# An antibody interface on the N-terminal domain of an ATP synthase delta/epsilon subunit

## The target surface

The binder covers a surface of beta strands and adjoining loops, where acidic side chains lie among threonines and a tyrosine. This surface belongs to the ATP synthase F1 complex delta/epsilon subunit N-terminal domain-containing protein of Candidatus Kaiserbacteria bacterium.

Target sequence: MRCVISSPTNTDTYATLRSVILPTVRGTEQVLSGHAEYITRIDSGDVRLEAEDGTVEAVPVHNAICWVSAGEVRIIL

The binder is an antibody Fv whose heavy chain (HC) and light chain (LC) are each numbered sequentially, not by an antibody scheme.

Starting design: VH: QVQLQQSAAELARPGASVKMSCKASGYNFTSYYIHWIKQRPGQGLEWIGYIYPGNGETEYNQKFRDKTTLTADKSSSTAYMQLSSLTSEDSAVYYCARGRRLNLGRIYWGQGTLVTVSA VL: QAVVTQESALTTSPGETVTLTCRSSTGAITESNYANWVQEKPDHLFTGLIGGDNSREPGVPARFSGSLIGDKAALTITGAQTEDEAIYFCALRIGSHLVFGGGTKLTVL

This is the structural model for those sequences.
Amino acid sequence: MRCVISSPTNTDTYATLRSVILPTVRGTEQVLSGHAEYITRIDSGDVRLEAEDGTVEAVPVHNAICWVSAGEVRIIL
Amino acid sequence: QVQLQQSAAELARPGASVKMSCKASGYNFTSYYIHWIKQRPGQGLEWIGYIYPGNGETEYNQKFRDKTTLTADKSSSTAYMQLSSLTSEDSAVYYCARGRRLNLGRIYWGQGTLVTVSA
Amino acid sequence: QAVVTQESALTTSPGETVTLTCRSSTGAITESNYANWVQEKPDHLFTGLIGGDNSREPGVPARFSGSLIGDKAALTITGAQTEDEAIYFCALRIGSHLVFGGGTKLTVL
Repeated sequence: MRCVISSPTNTDTYATLRSVILPTVRGTEQVLSGHAEYITRIDSGDVRLEAEDGTVEAVPVHNAICWVSAGEVRIIL
Repeated sequence: QVQLQQSAAELARPGASVKMSCKASGYNFTSYYIHWIKQRPGQGLEWIGYIYPGNGETEYNQKFRDKTTLTADKSSSTAYMQLSSLTSEDSAVYYCARGRRLNLGRIYWGQGTLVTVSA
Repeated sequence: QAVVTQESALTTSPGETVTLTCRSSTGAITESNYANWVQEKPDHLFTGLIGGDNSREPGVPARFSGSLIGDKAALTITGAQTEDEAIYFCALRIGSHLVFGGGTKLTVL
């Protein structure tokens, strides 16, 4: 599974993820491979990216739109 | 613009300690990793370790674990590396670099700090 | 300890295409290794060229490109210029560590 975090000035791509944890306005949501398509918002919080080797990176985001589709999580700042 | 400004060159005697700084600007200091890299004259690059200023998490190359201490001060947006028990093998240029942990991302380099250890 | 191996030296000519390679002792290089490429010019001037997603850094000429070829990471310079004479390092994520290659000295004659 992939995660792409985009801003007007920067784009970071994360490949080979096991999971993405989104701090959405509706609460914390976990995205795994094969997750259904949906769109949500993040007001403020850490997007947590877990690689297949168990390594985790936290990326603080603010005022983001998240799109989950086709094994990819897109986060637009 | 992302900038990493490193402290001035150090001259030290064997057995002493030095502490160098890396002042970050142009980005959110707590959102990226600071990596430290050693280059001896005529040699390649060695990764020393990283610190994540957001929570203080560190990771070290085992070769450097007993040699180095990485810290960060969020209020001044400054990362520090302390080298202890200096020997001539510690004479090198030391770089700080901003990056990610997983994807490495875009790596922005400081200008380096020369450490000279002389008996 | 993981070892990252690069060609020690390569020579090319202005206008030629040259490919620098990066190999890991731990196995094939994949997207999860996030290969980065950096250029060292005289006086320890380090400039990032290619990020871990194979994107060019801002201000880097379009002649530089990064890719995965077979088991290796590659930096290709399409139409080399005399100012491209430098040392080129690859860096890989291996586990929680960053591992540098030995560097390739590129001469442009």

Every structure and every effect on binding described here comes from a predictive model, not from measurement. Each round edits the best design so far, called the reference, and is compared with it.

At the start, the third HC binding loop, CDR-H3, spans two target segments, Asp12 to Tyr14 and Thr55 to Glu57. The LC loops meet target Thr13 to Thr16 and target Asp53.

## Contacts across the HC and LC loops

Round 1 changes HC serine 31 to aspartate in CDR-H1 and is predicted to impair binding. The serine only grazes target Pro60, and the variant cannot be placed reliably, so the contacts do not explain the loss.

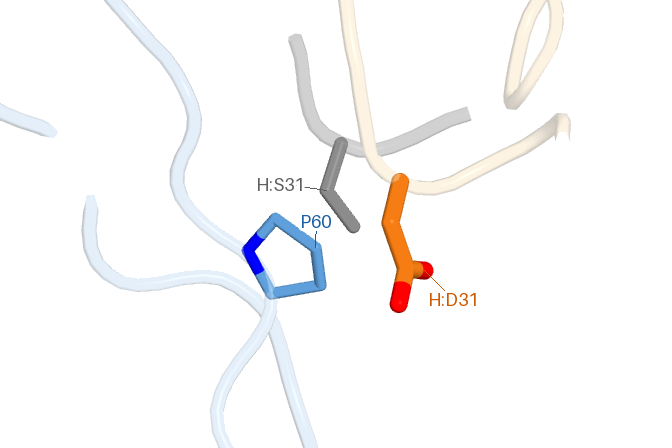
HC serine 31 to aspartate beside target Pro60, with the old side chain in gray, the new one in orange and target residues in blue. Throughout, dashed lines are the polar contacts of just the one model drawn; the text follows the consensus of the predictions, so the two can differ.

In round 2, HC arginine 100 to asparagine in CDR-H3 gives a poorer predicted binder. The arginine forms a salt bridge with target Asp12 and rests against target Glu57. The variant's position is uncertain, but a short, neutral amide would give up the charge pairing and probably the reach to both strands.

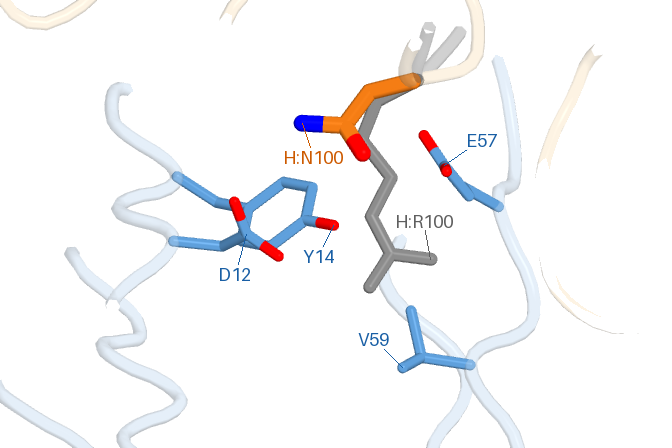
HC arginine 100 to asparagine, overlaid on the reference pose, with target Asp12, Tyr14, Glu57 and Val59.

Round 3, LC arginine 93 to proline in CDR-L3, is expected to reduce affinity. The arginine pairs with the carboxylate of target Asp53. Proline cannot do this and may also distort the loop, although no dependable complex is available to show it.

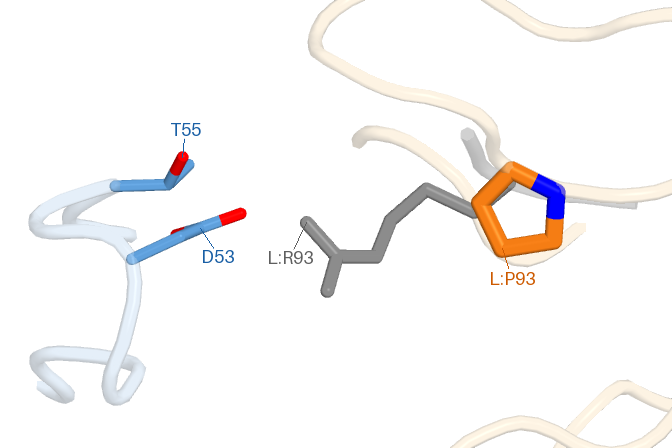
LC arginine 93 to proline, overlaid on the reference pose, with target Asp53 and Thr55.

With HC leucine 102 to serine in CDR-H3, the round 4 design is less likely to bind, by the model. The leucine lies against target Tyr14, Thr55 and Glu57, and its backbone hydrogen-bonds to that glutamate. No clear binding mode emerges with serine, which is probably too small and polar to fill this space.

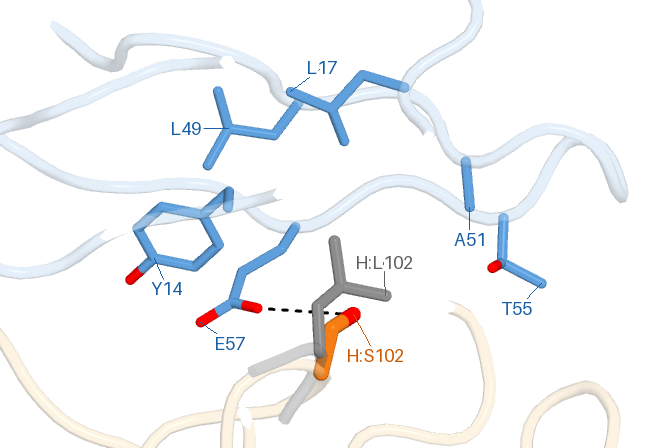
HC leucine 102 to serine among target Tyr14, Leu17, Leu49, Ala51, Thr55 and Glu57.

Round 5 combines HC serine 31 to lysine with HC tyrosine 32 to serine in CDR-H1, and the result is expected to be a weaker binder. The original serine skims target Pro60, while the tyrosine has no consistent target partner. The variant's placement is unresolved, and neither edit can be blamed alone.

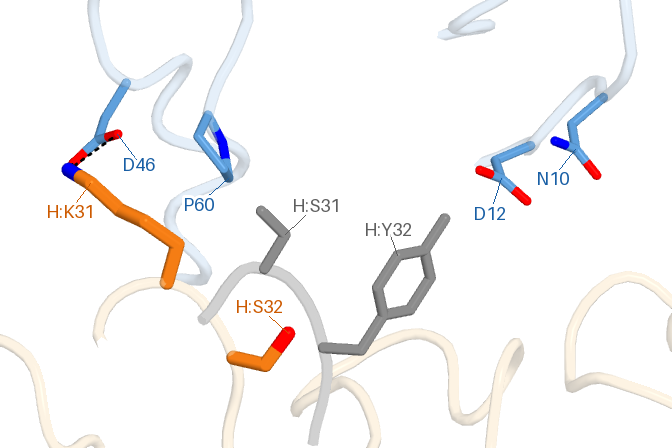
HC serine 31 to lysine and HC tyrosine 32 to serine, with target Asn10, Asp12, Asp46 and Pro60.

In round 6, LC glutamate 31 to leucine in CDR-L1 is predicted to impair binding. The glutamate leans on target Ala15, whereas the leucine variant has no trustworthy arrangement. A polar residue may suit this loop better, but the contacts give no clear reason.

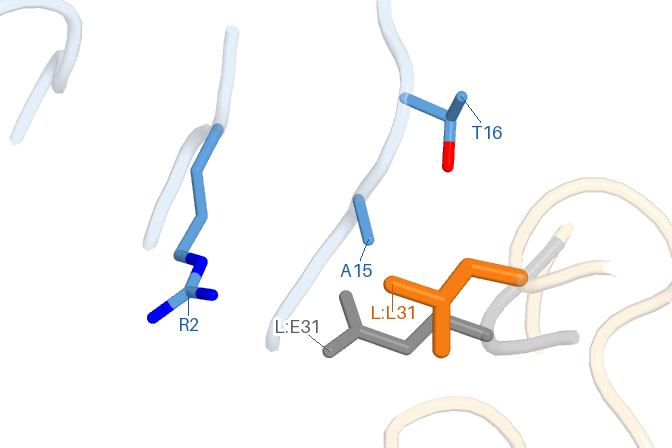
LC glutamate 31 to leucine near target Arg2, Ala15 and Thr16.

Round 7 changes LC arginine 93 to phenylalanine and yields a poorer predicted binder. The ring cannot reproduce the salt bridge to target Asp53, and the model fails to settle on a complex. Bulk alone apparently does not substitute for arginine's polar tip. The starting design remains the reference.

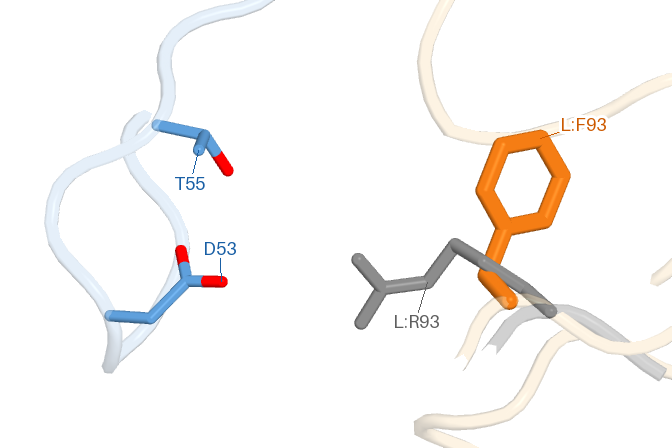
LC arginine 93 to phenylalanine beside target Asp53 and Thr55.

## CDR-H3 at target Glu57

Round 8 changes HC arginine 101 to valine, and the design is expected to be a much stronger binder. The arginine lies along target Thr55 and Glu57 and hydrogen-bonds to the backbone of target Val56. Valine keeps only the packing on target Glu57 and the hydrogen bond that this position's backbone makes to it.

The gains appear nearby. HC Tyr33 now hydrogen-bonds to the backbone of target Ala58, HC Tyr52 rests on that alanine, and HC Leu102 reaches target Ala51. A compact, beta-branched residue favors an extended backbone and may let the surrounding loops seat more closely on the strand. This design becomes the reference.

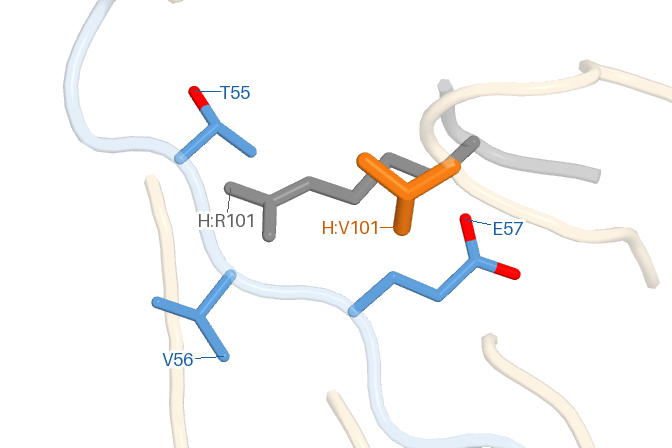
HC arginine 101 to valine along target Thr55, Val56 and Glu57.

## CDR-L2, CDR-L3 and the adjoining HC loop

In round 9, LC glycine 95 to aspartate in CDR-L3 leaves predicted binding about the same. Both residues only brush target Asp53. Neighboring LC Ser96 gains hydrogen bonds with that target residue, without evident benefit, and the edit is not kept.

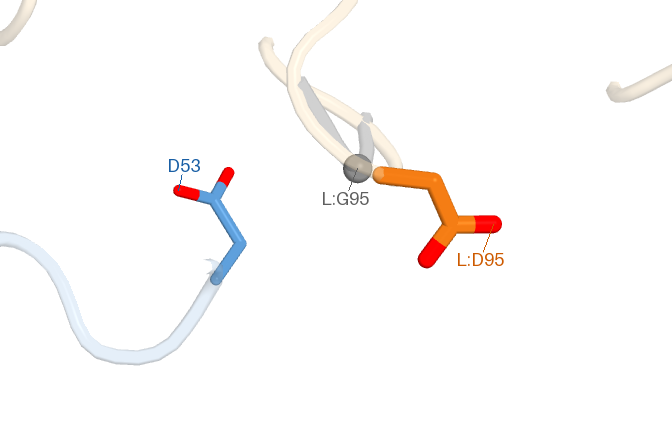
LC glycine 95 to aspartate beside target Asp53.

Round 10, LC glycine 95 to arginine, is expected to leave affinity essentially unchanged. Contact with target Asp53 stays marginal, while LC Ser96 gains hydrogen bonds to target Asp53 and Thr55. Since opposite charges fare alike, the side chain at LC position 95 probably contributes little. The reference keeps its glycine.

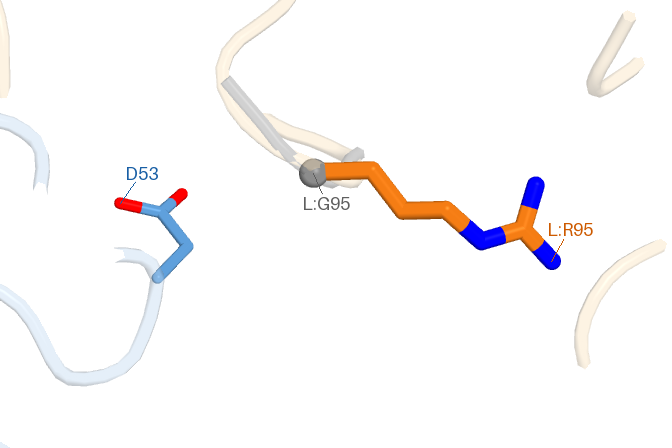
LC glycine 95 to arginine beside target Asp53.

Round 11 changes LC aspartate 53 to glutamate in CDR-L2 and is predicted to impair binding. Although close to the like charge of target Asp12, the aspartate sits against target Thr13 and hydrogen-bonds to its backbone. Glutamate holds no lasting contact, suggesting that the extra length spoils this fit. New packing between LC Arg93 and target Thr55 does not compensate.

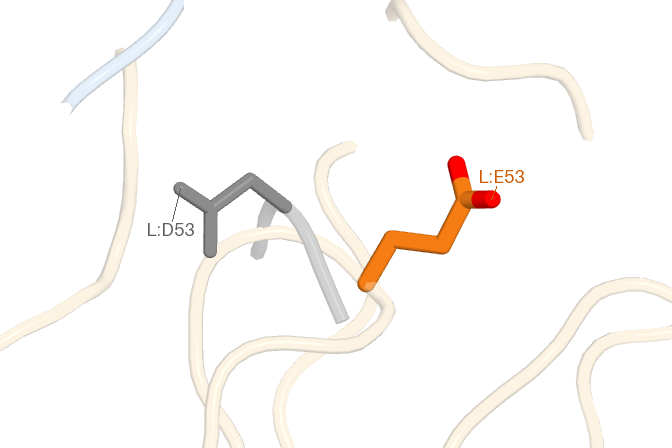
LC aspartate 53 to glutamate, with the reference binder overlaid on the new pose and no target residue near enough to draw.

In round 12, LC aspartate 53 to tyrosine makes the design less likely to bind, by the model. Tyrosine removes the like charge near target Asp12 but also loses the hold on target Thr13. That hold seems to be worth more than any relief from repulsion.

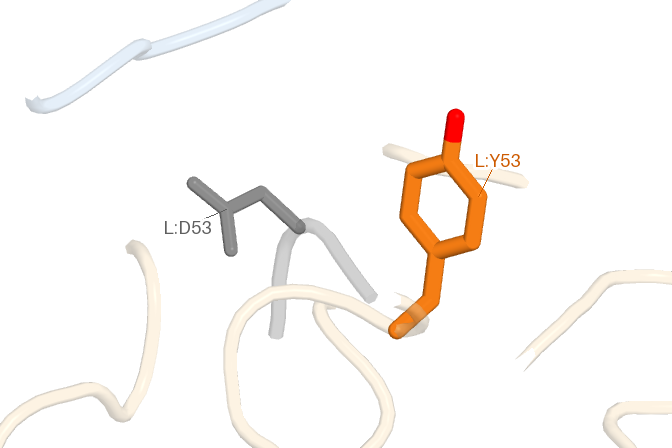
LC aspartate 53 to tyrosine, with the reference binder overlaid on the new pose and no target residue within drawing range.

Round 13 pairs HC valine 101 to isoleucine with LC glycine 95 to aspartate, giving a comparable predicted binder. Isoleucine preserves valine's packing and backbone hydrogen bond at target Glu57. LC position 95 still only skims target Asp53, and LC Ser96 gains hydrogen bonds to target Asp53 and Thr55. Either beta-branched residue appears acceptable at HC position 101, but neither edit is carried forward.

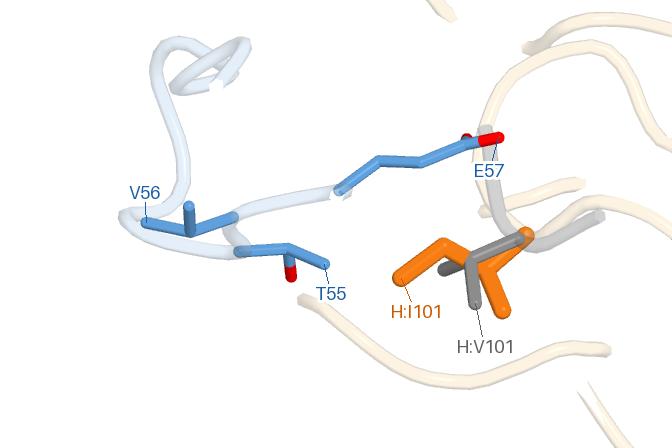
HC valine 101 to isoleucine along target Thr55, Val56 and Glu57.

LC arginine 93 to asparagine, in round 14, is expected to reduce affinity. In this reference the arginine hydrogen-bonds to target Thr55, whereas the shorter asparagine finds no stable partner. HC Leu102, Asn103 and Arg106 also lose their packing on target Ala51, Tyr14 and Asn10, respectively. As proline and phenylalanine also fare poorly here, arginine's long polar reach may help position the whole Fv.

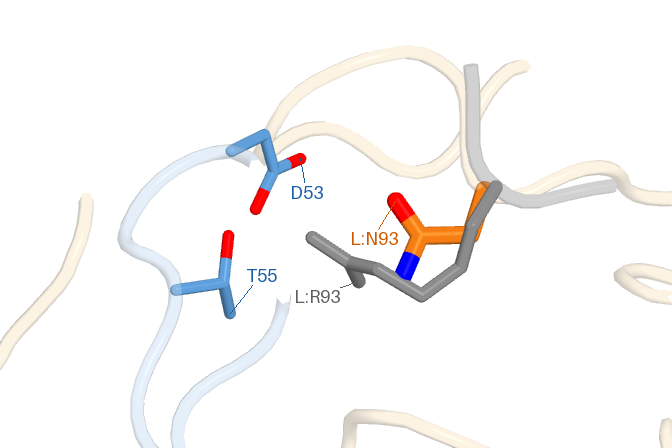
LC arginine 93 to asparagine beside target Asp53 and Thr55.

## Around target Pro60 and Asp12

Round 15 combines HC serine 31 to aspartate in CDR-H1 with HC tyrosine 52 to methionine in CDR-H2, and is predicted to improve binding. The aspartate, like the serine, only grazes target Pro60. Methionine trades the tyrosine's contact with target Ala58 for packing against that proline, and LC Arg93 gains packing on target Thr55.

A flexible, nonpolar side chain plausibly suits the proline ring. However, methionine is not tested alone, and the aspartate's unfavorable result in round 1 comes from a different background, so the gain belongs to the pair. Both edits enter the reference.

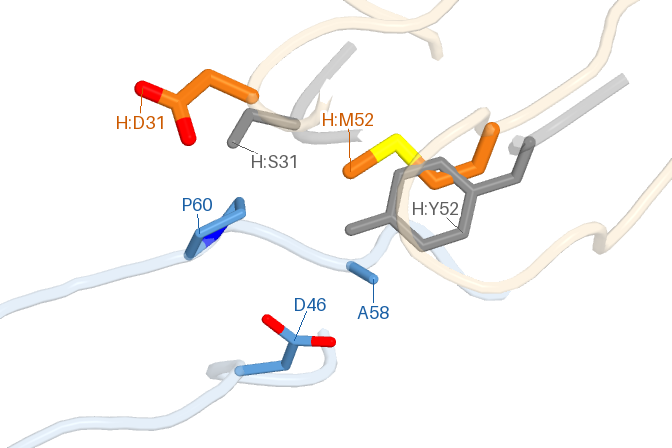
HC tyrosine 52 to methionine and HC serine 31 to aspartate, with target Asp46, Ala58 and Pro60.

After LC aspartate 53 to leucine in round 16, the design is expected to be a weaker binder. Leucine branches much as aspartate does, but its side chain cannot hydrogen-bond to the backbone of target Thr13, and it keeps no regular contact. Together with glutamate and tyrosine, this suggests a need for both short length and polarity. The aspartate stays.

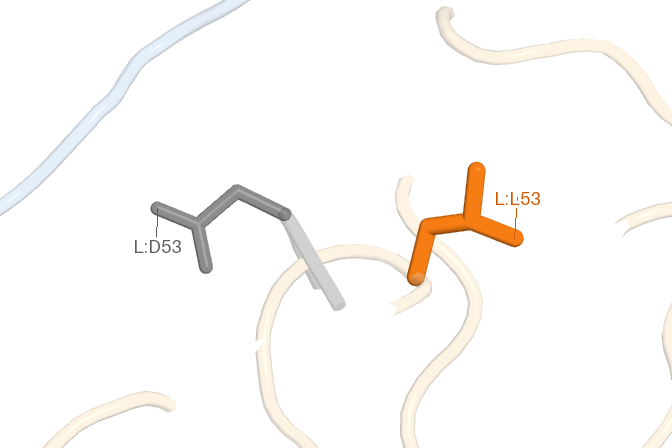
LC aspartate 53 to leucine, with the reference binder overlaid on the new pose and no target residue close enough to show.

Round 17 changes HC glycine 105 to asparagine in CDR-H3 and is expected to enhance affinity. Glycine has no persistent target contact, whereas asparagine hydrogen-bonds to target Asp12. HC Asn103 gains a hydrogen bond to the backbone of target Thr13, while HC Arg106 loses one to target Asn10. An amide donor suits the carboxylate, and the gains appear to outweigh the loss. The edit is kept.

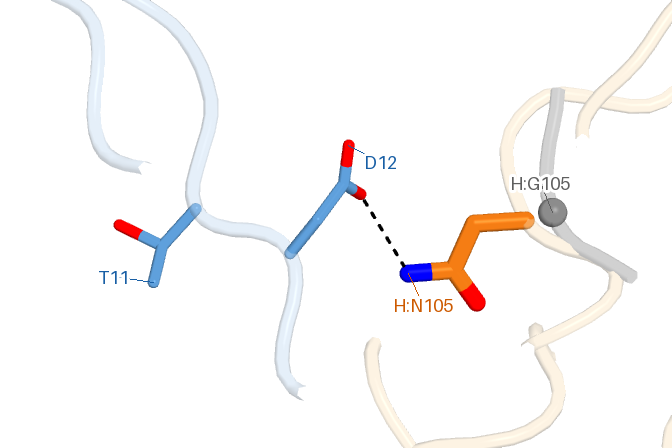
HC glycine 105 to asparagine beside target Thr11 and Asp12.

## The interface as a whole

The round 17 design is the best overall and a far better predicted binder than the start. It carries HC Asp31, Met52, Val101 and Asn105, with the LC unchanged.

Final design: VH: QVQLQQSAAELARPGASVKMSCKASGYNFTDYYIHWIKQRPGQGLEWIGYIMPGNGETEYNQKFRDKTTLTADKSSSTAYMQLSSLTSEDSAVYYCARGRVLNLNRIYWGQGTLVTVSA VL: QAVVTQESALTTSPGETVTLTCRSSTGAITESNYANWVQEKPDHLFTGLIGGDNSREPGVPARFSGSLIGDKAALTITGAQTEDEAIYFCALRIGSHLVFGGGTKLTVL

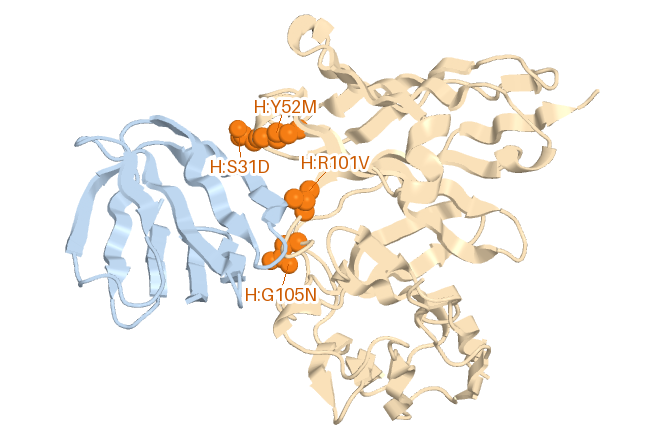
The whole final complex, with the target in pale blue, the binder in pale orange and side chains that differ from the start as orange spheres.

The predictions favor a CDR-H3 that combines nonpolar packing with polar partners for target Asp12. HC position 101 suits a beta-branched residue against target Glu57, and HC Leu102 supplies hydrophobic bulk among target Tyr14, Leu49 and Ala51. Target Asp12 takes salt bridges from HC Arg100 and Arg106 and a hydrogen bond from HC Asn105. Alongside, HC Tyr33 bonds to the backbone of target Ala58, HC Met52 covers target Pro60, and HC Glu57 pairs with target Arg48, although none of these flanking contacts is tested in isolation.

On the LC, the model prefers the existing polar residues: Glu31 against target Ala15, a short Asp53 at target Thr13, and a long, basic Arg93 reaching target Asp53 and Thr55. LC position 95 tolerates either charge without benefit. The predictions argue against shortening HC Arg100, making HC Leu102 small and polar, retaining arginine at HC position 101, or exchanging the polar LC contacts for hydrophobic ones, even where that would remove an apparent charge conflict.